# Recognizing a leucine patch bordered by charge

On the C_GCAxxG_C_C family protein of an unclassified Candidatus Bathyarchaeota archaeon, helical leucines lie among glutamates and lysines beside a loop. The problem for an 83-residue minibinder was to cover this greasy surface while satisfying its polar neighbors.

Target: MIDDKSIYVEEAIQHFKTGYNCAQSVLLTLQKFWDVEFPLEPKVVSTFGGGIGRRGSVCGALTGGVTAIGVKYGANKPVSAERELGYLLTLKFYNQFEEKCGGVTCRELIGYDLTNEKEFKRAKDADVFNEKCVNFIKNAVEILLDLNEKLK

Starting binder: GLEELERRLDEKFGISPENLRALVKAAEVTAQDDLKEENPEEAAKMSDEEFHEKFKDEIDEMVYRYLARVFGEENAEEIMENR

Structure prediction before any mutation:
């Protein structure tokens, strides 16, 4: 039942507000939505925050969602056609995220270089994570739930 | 029949029947999205269902070509026949 997208968006945002980063927040939410058999393990994506270790590269909401696709649809065997399914869905997710958010990297999306101490302080002072990153988390969750609906 | 095709594809290519169906559906959605980008005026004038019906042959050809690259032509033909 996915007619209540707002419930999962709220859950992901709540994960973020309790202190998980963007990648953990998206992954935890999508693992619950897809009800995958393995335990929720946000540890595995914790290092993707801040655009991969705060480098300002690919947004954590995107990498967390890519990981969630892998958990649900990924290939567990070498040289497996199931990898093609994961690639198709990941490319669609990536492109839709870029279109809806206006970019894919943390640096370009929030406008701050988190490797620079003064810029990091300014990002925190401006509350940029609540002002901007919540929307990227929302968009990632919505795109993935919409993709799931199209696969039915 | 279809069960034999799915078993053979699972054995040879490591894809479950459920994920094969998901892959075919994802390929169809992708083909339709690509065609909408190539035909934006027509995409804007009709529903998703109307667009799919109008471009059905093009969508099917794009899906076939994708499946042929992954599974080979004979398997792709058989997959398309059994959808």
């Amino acid at each position: 039942m996915i007619d209540d997208k707002s419930i999962y968006v709220e859950e992901a945002i709540q994960h973020f507000k309790t202190g998980y980063n963007c990648a953990q927040s998206v992954l935890l939410t999508l693992q619950k939505f897809w009800d995958v058999e393995f335990p929720l393990e946000p540890k595995v994506v914790s290092t993707f925050g801040g655009g991969i270790g705060r480098r300002g590269s690919v947004c954590g909401a995107l990498t967390g969602g890519v990981t969630a696709i892998g958990v649900k649809y990924g290939a567990n065997k070498p040289v497996s056609a199931e990898r093609e399914l994961g690639y198709l869905l990941t490319l669609k997710f990536y492109n839709q995220f870029e279109e809806k958010c206006g970019g894919v990297t943390c640096r370009e999306l929030i406008g701050y270089d988190l490797t620079n101490e003064k810029e990091f302080k300014r990002a925190k002072d401006a509350d940029v994570f609540n002002e901007k990153c919540v929307n990227f988390i929302k968009n990632a969750v919505e795109i993935l739930l919409d993709l799931n609906e199209k696969l039915k | 029949g279809l069960e034999e095709l799915e078993r053979r594809l699972d054995e040879k290519f490591g894809i479950s029947p459920e994920n094969l169906r998901a892959l075919v559906k994802a390929a169809e959605v992708t083909a339709q999205d690509d065609l909408k980008e190539e035909n934006p005026e027509e995409a804007a004038k009709m529903s998703d269902e109307e667009f799919h019906e109008k471009f059905k042959d093009e969508i099917d050809e794009m899906v076939y070509r994708y499946l042929a690259r992954v599974f080979g032509e004979e398997n792709a033909e058989e997959i398309m026949e059994n959808r």

All structures and outcomes were computed, and none was measured in a laboratory. Each variant was built on and compared with the reference, the best design up to that point. Among the residues named, numbers up to 71 belong to the binder and higher ones to the target.

## Variant 1

I15N, S16R and N19V altered the binder's loop and second helix. I15 had rested on target A81 and E82, the S16 backbone and N19 had hydrogen-bonded to E82, and N19 had also met L85. Predicted affinity fell. No reliable pose emerged, perhaps because valine cannot replace asparagine's side-chain hydrogen bond.

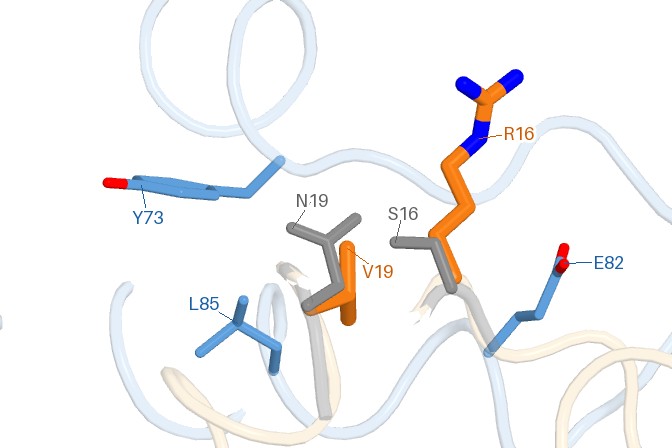
S16R and N19V near target Y73, E82 and L85, with old side chains gray, new ones orange and target residues blue. In every panel, a dashed line is a polar contact in that particular model; the text goes by what most predictions agree on, which may be fewer bonds.

## Variant 2

V29L and T30D changed second-helix residues that had touched target K150 and grazed L88 and K92, respectively. In predicted binding, the variant matched the reference. Both contact patterns persisted and A26 settled against L88, suggesting a tolerant rim.

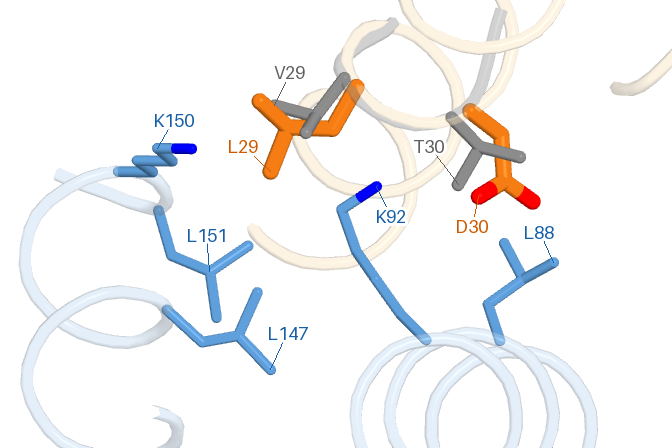
V29L and T30D near target L88, K92 and K150.

## Variant 3

I15S and F71D replaced the loop isoleucine and a fourth-helix phenylalanine, both neighbors of target A81. Calculations indicated that they strongly disfavored complex formation. The pose became uncertain; polar groups probably made poor cover for alanine's methyl group.

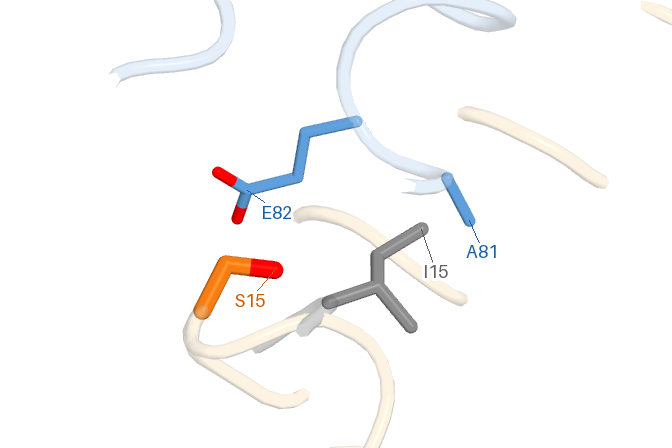
I15S by target A81 and E82, laid onto the earlier design's pose.

## Variant 4

F13A, N19E and A27M altered a first-helix residue joined backbone to backbone with target A81, the asparagine on E82, and an alanine skimming L88. With these applied, predicted binding dropped sharply. No arrangement was dependable, although repulsion between E19 and E82 was a plausible cause.

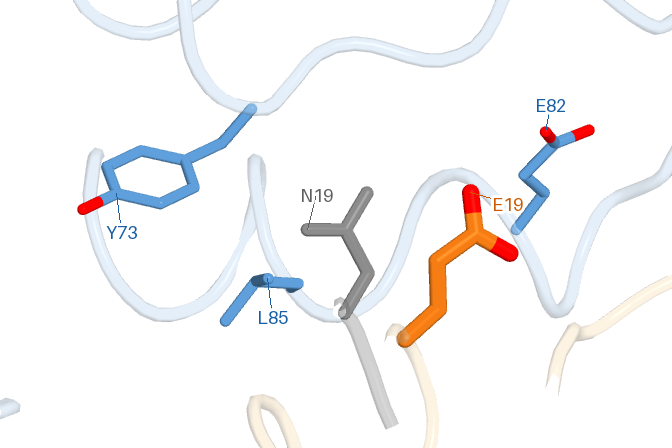
N19E near target Y73, E82 and L85.

## Variant 5

L23N, A26Q and V29E made the second helix more polar. L23 had contacted target E84 and L85, A26 had brushed the leucines, and V29 had met K150. The swaps were expected to weaken binding greatly. The complex could not be modelled convincingly, possibly because burying amides against leucines costs hydration.

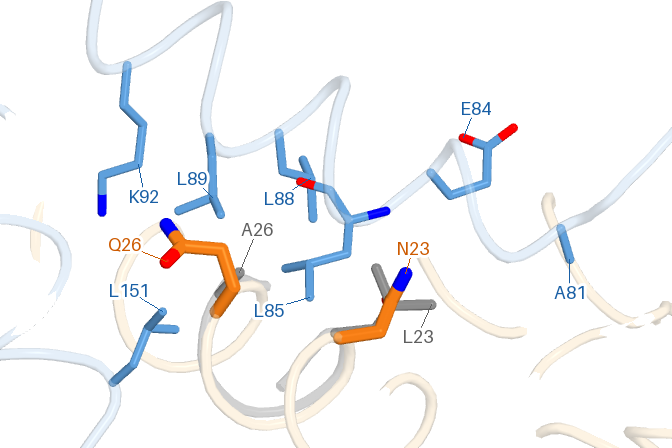
A26Q and L23N near target E84, L85, L88 and L89.

## Variant 6

G14H, A22I and A26L enlarged a loop glycine whose backbone bonded to target S80, an alanine on L85, and the alanine over the leucines. Modelled binding was stronger, and this variant became the reference.

H14 kept the backbone bond while leaning on K77 and S80. I22 spanned Y73, L85 and L151, and L26 engaged L88, L89, K92 and L151. Added nonpolar burial probably outweighed the lost contacts of L23 and Y66 with E84 and of V29 with K150, though no swap was isolated.

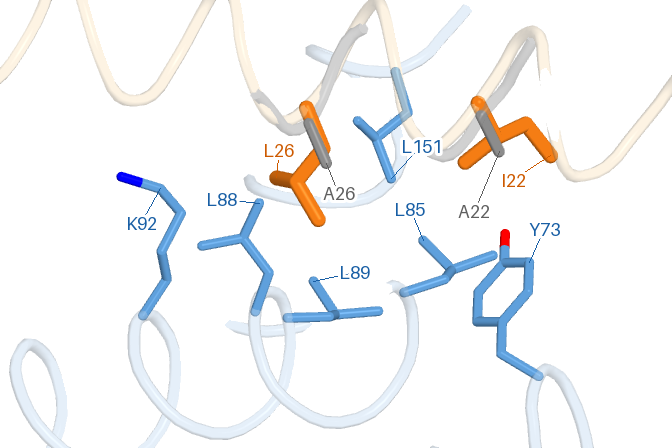
A26L and A22I among target Y73, L85, L88, L89, K92 and L151.

## Variant 7

I22F and F71I exchanged branched and aromatic side chains at positions covering target Y73, L85 and L151, and A81, respectively. Computed affinity declined. F22 missed L151 and I71 made no lasting contact, so shape apparently mattered as well as greasiness.

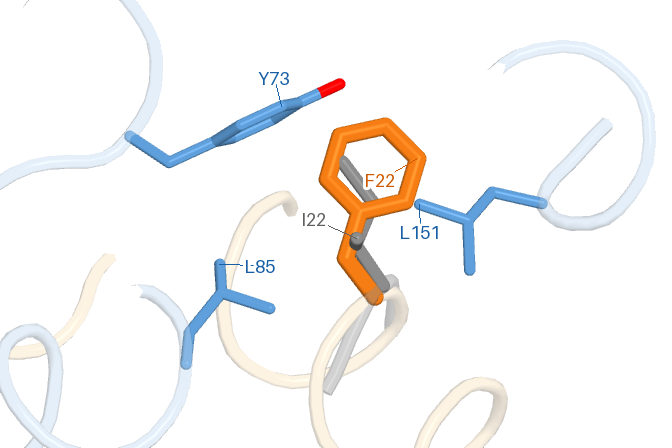
I22F near target Y73, L85 and L151.

## Variant 8

N19Q, I22E and T30I changed the asparagine on target E82, the isoleucine on Y73 and the leucines, and the rim threonine. For binding, the variant was predicted to be far inferior. Its placement was unresolved; a carboxylate on nonpolar surface was one likely liability.

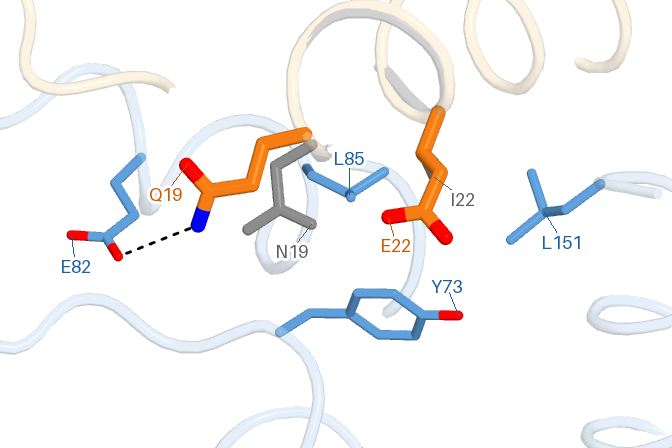
I22E and N19Q near target Y73, E82, L85 and L151.

## Variant 9

H14R, L23Y and V29Y replaced residues touching target K77 and S80, resting on L85, and skimming K92 and K150, respectively. Calculations indicated a roughly neutral effect on complex formation.

R14 added a hydrogen bond to the P78 backbone, Y23 covered E84, L85 and L88, and Y29 bonded to Q96, while L26 lost K92. Exposed hydrogen bonds may have gained little over those with water.

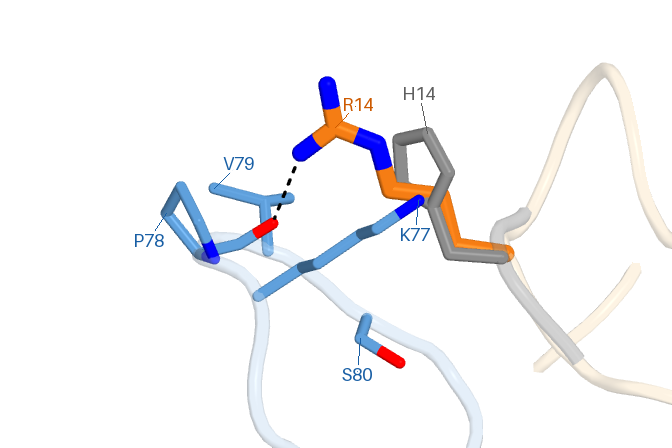
H14R beside target K77, P78, V79 and S80.

## Variant 10

F13H, H14G and A27V changed the residues whose backbones bonded to target A81 and S80, and the alanine near L88. With these applied, predicted binding was maintained. Both backbone bonds survived and V27 reached L88, suggesting that histidine at 14 was dispensable here.

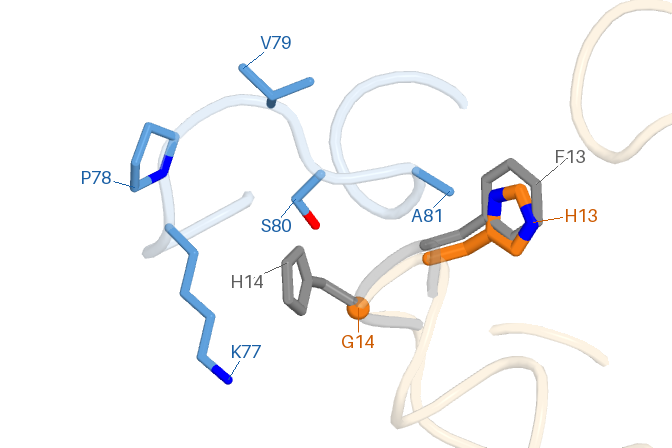
H14G and F13H beside target K77, S80 and A81.

## Variant 11

F13Q, L23R and A27L altered the backbone partner of target A81, the leucine on L85, and the alanine near L88. They were expected to weaken binding severely. No credible pose resulted; arginine's charge may have suited L85 poorly despite nearby glutamates.

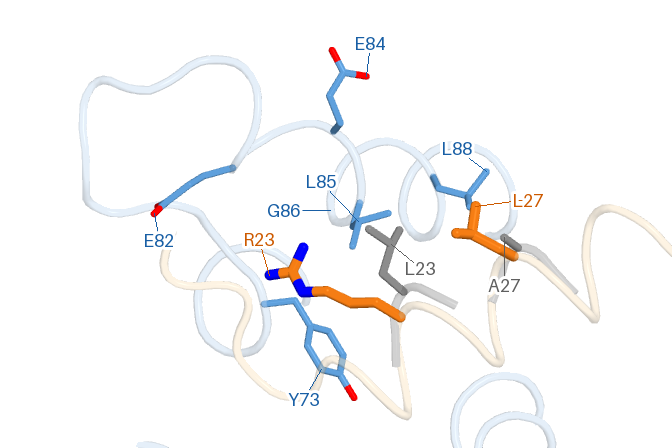
L23R and A27L near target E82, E84, L85 and L88.

## Variant 12

A27S and F71W changed the alanine skimming target L88 and the phenylalanine on A81. The modelled association was weaker than the reference's. S27 and W71 only grazed those partners, and the backbone bonds from F13 and H14 vanished. The larger ring may have displaced the loop.

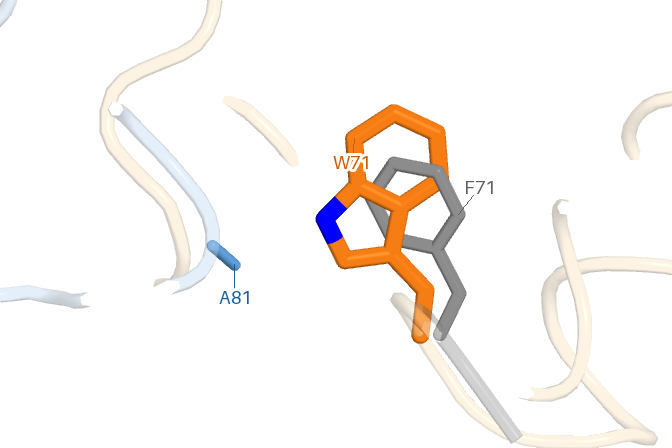
F71W beside target A81.

## Variant 13

S16Y, I22W and T30Q enlarged the serine bonded to target E82, the isoleucine on Y73 and the leucines, and the rim threonine. Predicted affinity fell steeply. Crowding was possible, but without a trustworthy pose the cause remained open.

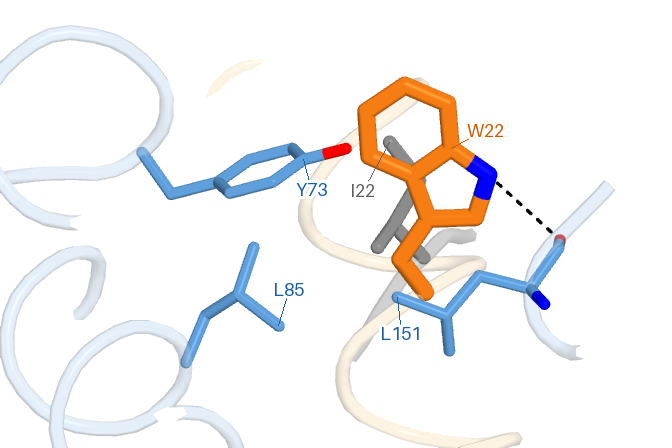
I22W near target Y73, L85 and L151.

## Variant 14

L23F and A27I enlarged second-helix residues that had rested on target L85 and brushed L88. In computed binding, the variant was superior, and it became the reference.

F23 covered both E84 and L85, I27 still only skimmed L88, and I22 retained just Y73. The ring's broader face offered a likely explanation, but I27's share was not separated, and tyrosine at 23 had accompanied no gain.

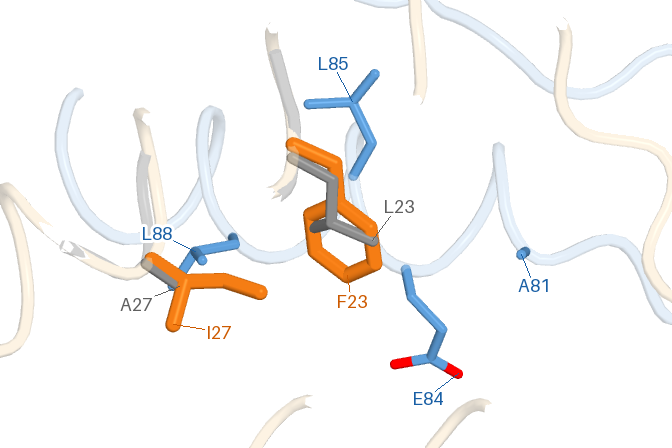
L23F and A27I near target A81, E84, L85 and L88.

## Variant 15

I15L, I22R and F71M replaced the side chains on target A81 and E82, on Y73, and on A81, respectively. Calculations indicated that they heavily disfavored complex formation. L15 and M71 lacked steady partners, and the backbone bonds to S80 and A81 disappeared. R22 kept Y73 but approached K72, probably adding repulsion.

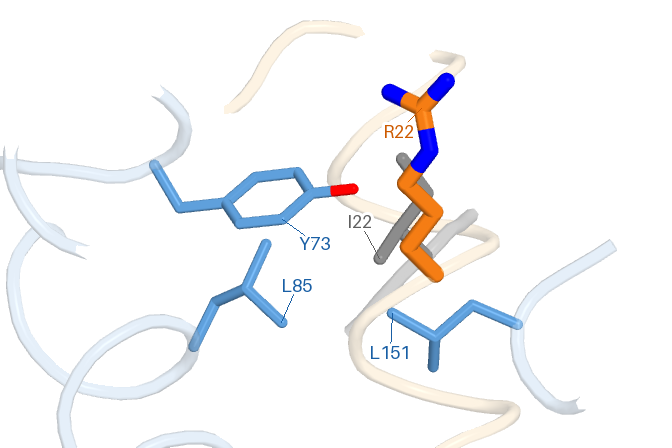
I22R near target Y73, L85 and L151.

## Variant 16

I22T, L26Y and Y66R put polar groups where the binder had met target Y73, the leucine patch and, from its fourth helix, L88. With these applied, predicted binding was greatly reduced. No pose was convincing, consistent with disrupted nonpolar packing.

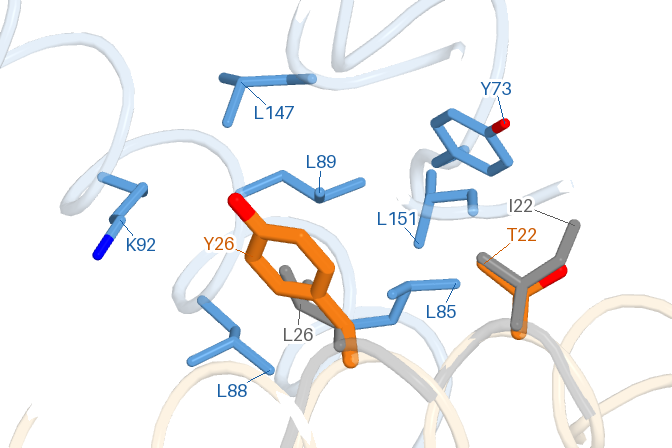
L26Y and I22T near target Y73, L85, L88, L89 and L151.

## Variant 17

H14G, F23L and L26A restored starting residues at positions contacting target K77 and S80, E84 and L85, and the leucine patch. They were expected to weaken binding substantially.

G14 kept its backbone bond, L23 held only L85, and A26 only L88. Glycine at 14 and leucine at 23 had both been tolerated in variant 10, so losing L26 was the leading suspect.

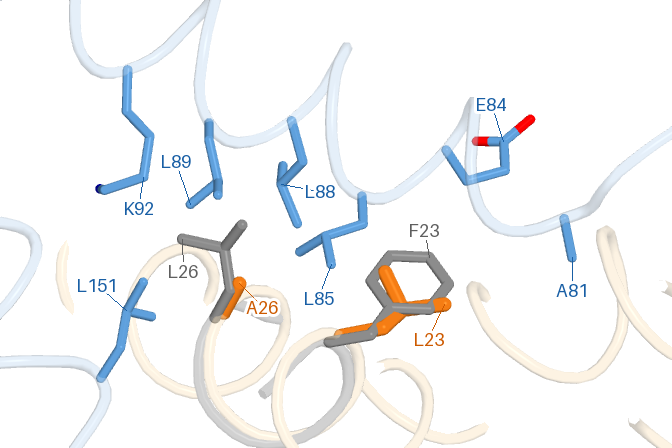
L26A and F23L near target E84, L85, L88, L89, K92 and L151.

## Variant 18

S16I and L26F enlarged the serine bonded to target E82 and the leucine on L88, L89, K92 and L151. The modelled association was much weaker. Yet I16 kept the backbone bond, F26 added L147, and D33 gained a salt bridge to K150. The contacts did not explain the loss.

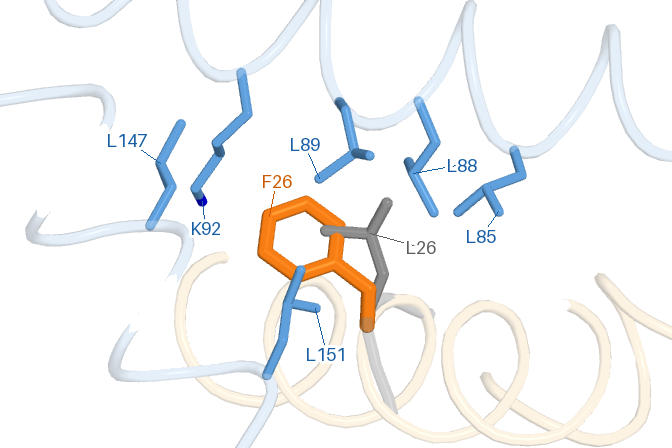
L26F among target L88, L89, K92, L147 and L151.

## Variant 19

H14N and I15Y changed loop residues lying against target K77 and S80, and A81 and E82. Predicted affinity decreased. Both newcomers kept those partners and S16 gained a hydrogen bond to E82, but N19 no longer nestled against that glutamate, a possible but uncertain explanation.

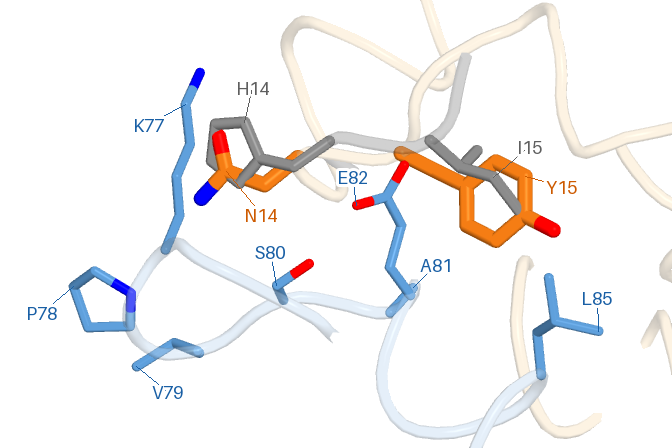
H14N and I15Y near target K77, S80, A81 and E82.

## What the predictions favored

Variant 14 was the best overall, carrying G14H, A22I, L23F, A26L and A27I, and was predicted to bind far better than the start, with a confidently modelled interface.

Final binder: GLEELERRLDEKFHISPENLRIFVKLIEVTAQDDLKEENPEEAAKMSDEEFHEKFKDEIDEMVYRYLARVFGEENAEEIMENR

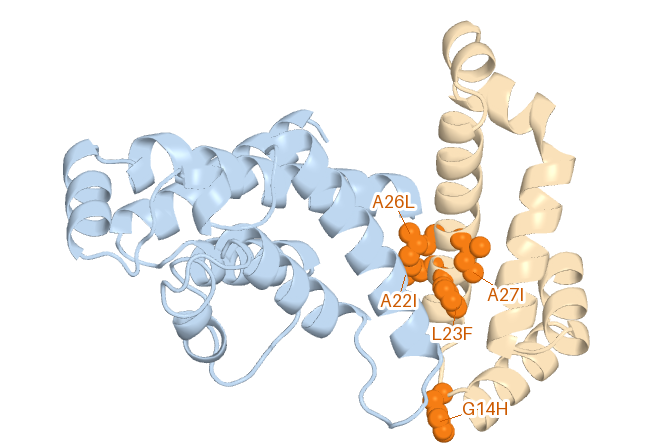
The final complex, with target pale blue, binder pale orange and side chains differing from the start as orange spheres.

The predictions favored fitted nonpolar side chains on the binder's second helix: isoleucine at 22 against target Y73, phenylalanine at 23 over E84 and L85, and leucine at 26 among L88, L89 and L151. Y66 on L88, K25 on L151 and a D33 salt bridge to K92 bordered this core.

At the target's loop, they favored backbone hydrogen bonds from binder positions 13, 14 and 16, with N19 bonding to E82 and with I15 and F71 covering A81. Every variant altering 15, 16, 19 or 71 fared worse, although always alongside other swaps. Positions 14, 27, 29 and 30 appeared more permissive.

The models argued against charges or small polar groups at 22, 23 and 26, aromatic rings at 22 or 26, and adding contacts merely for their number.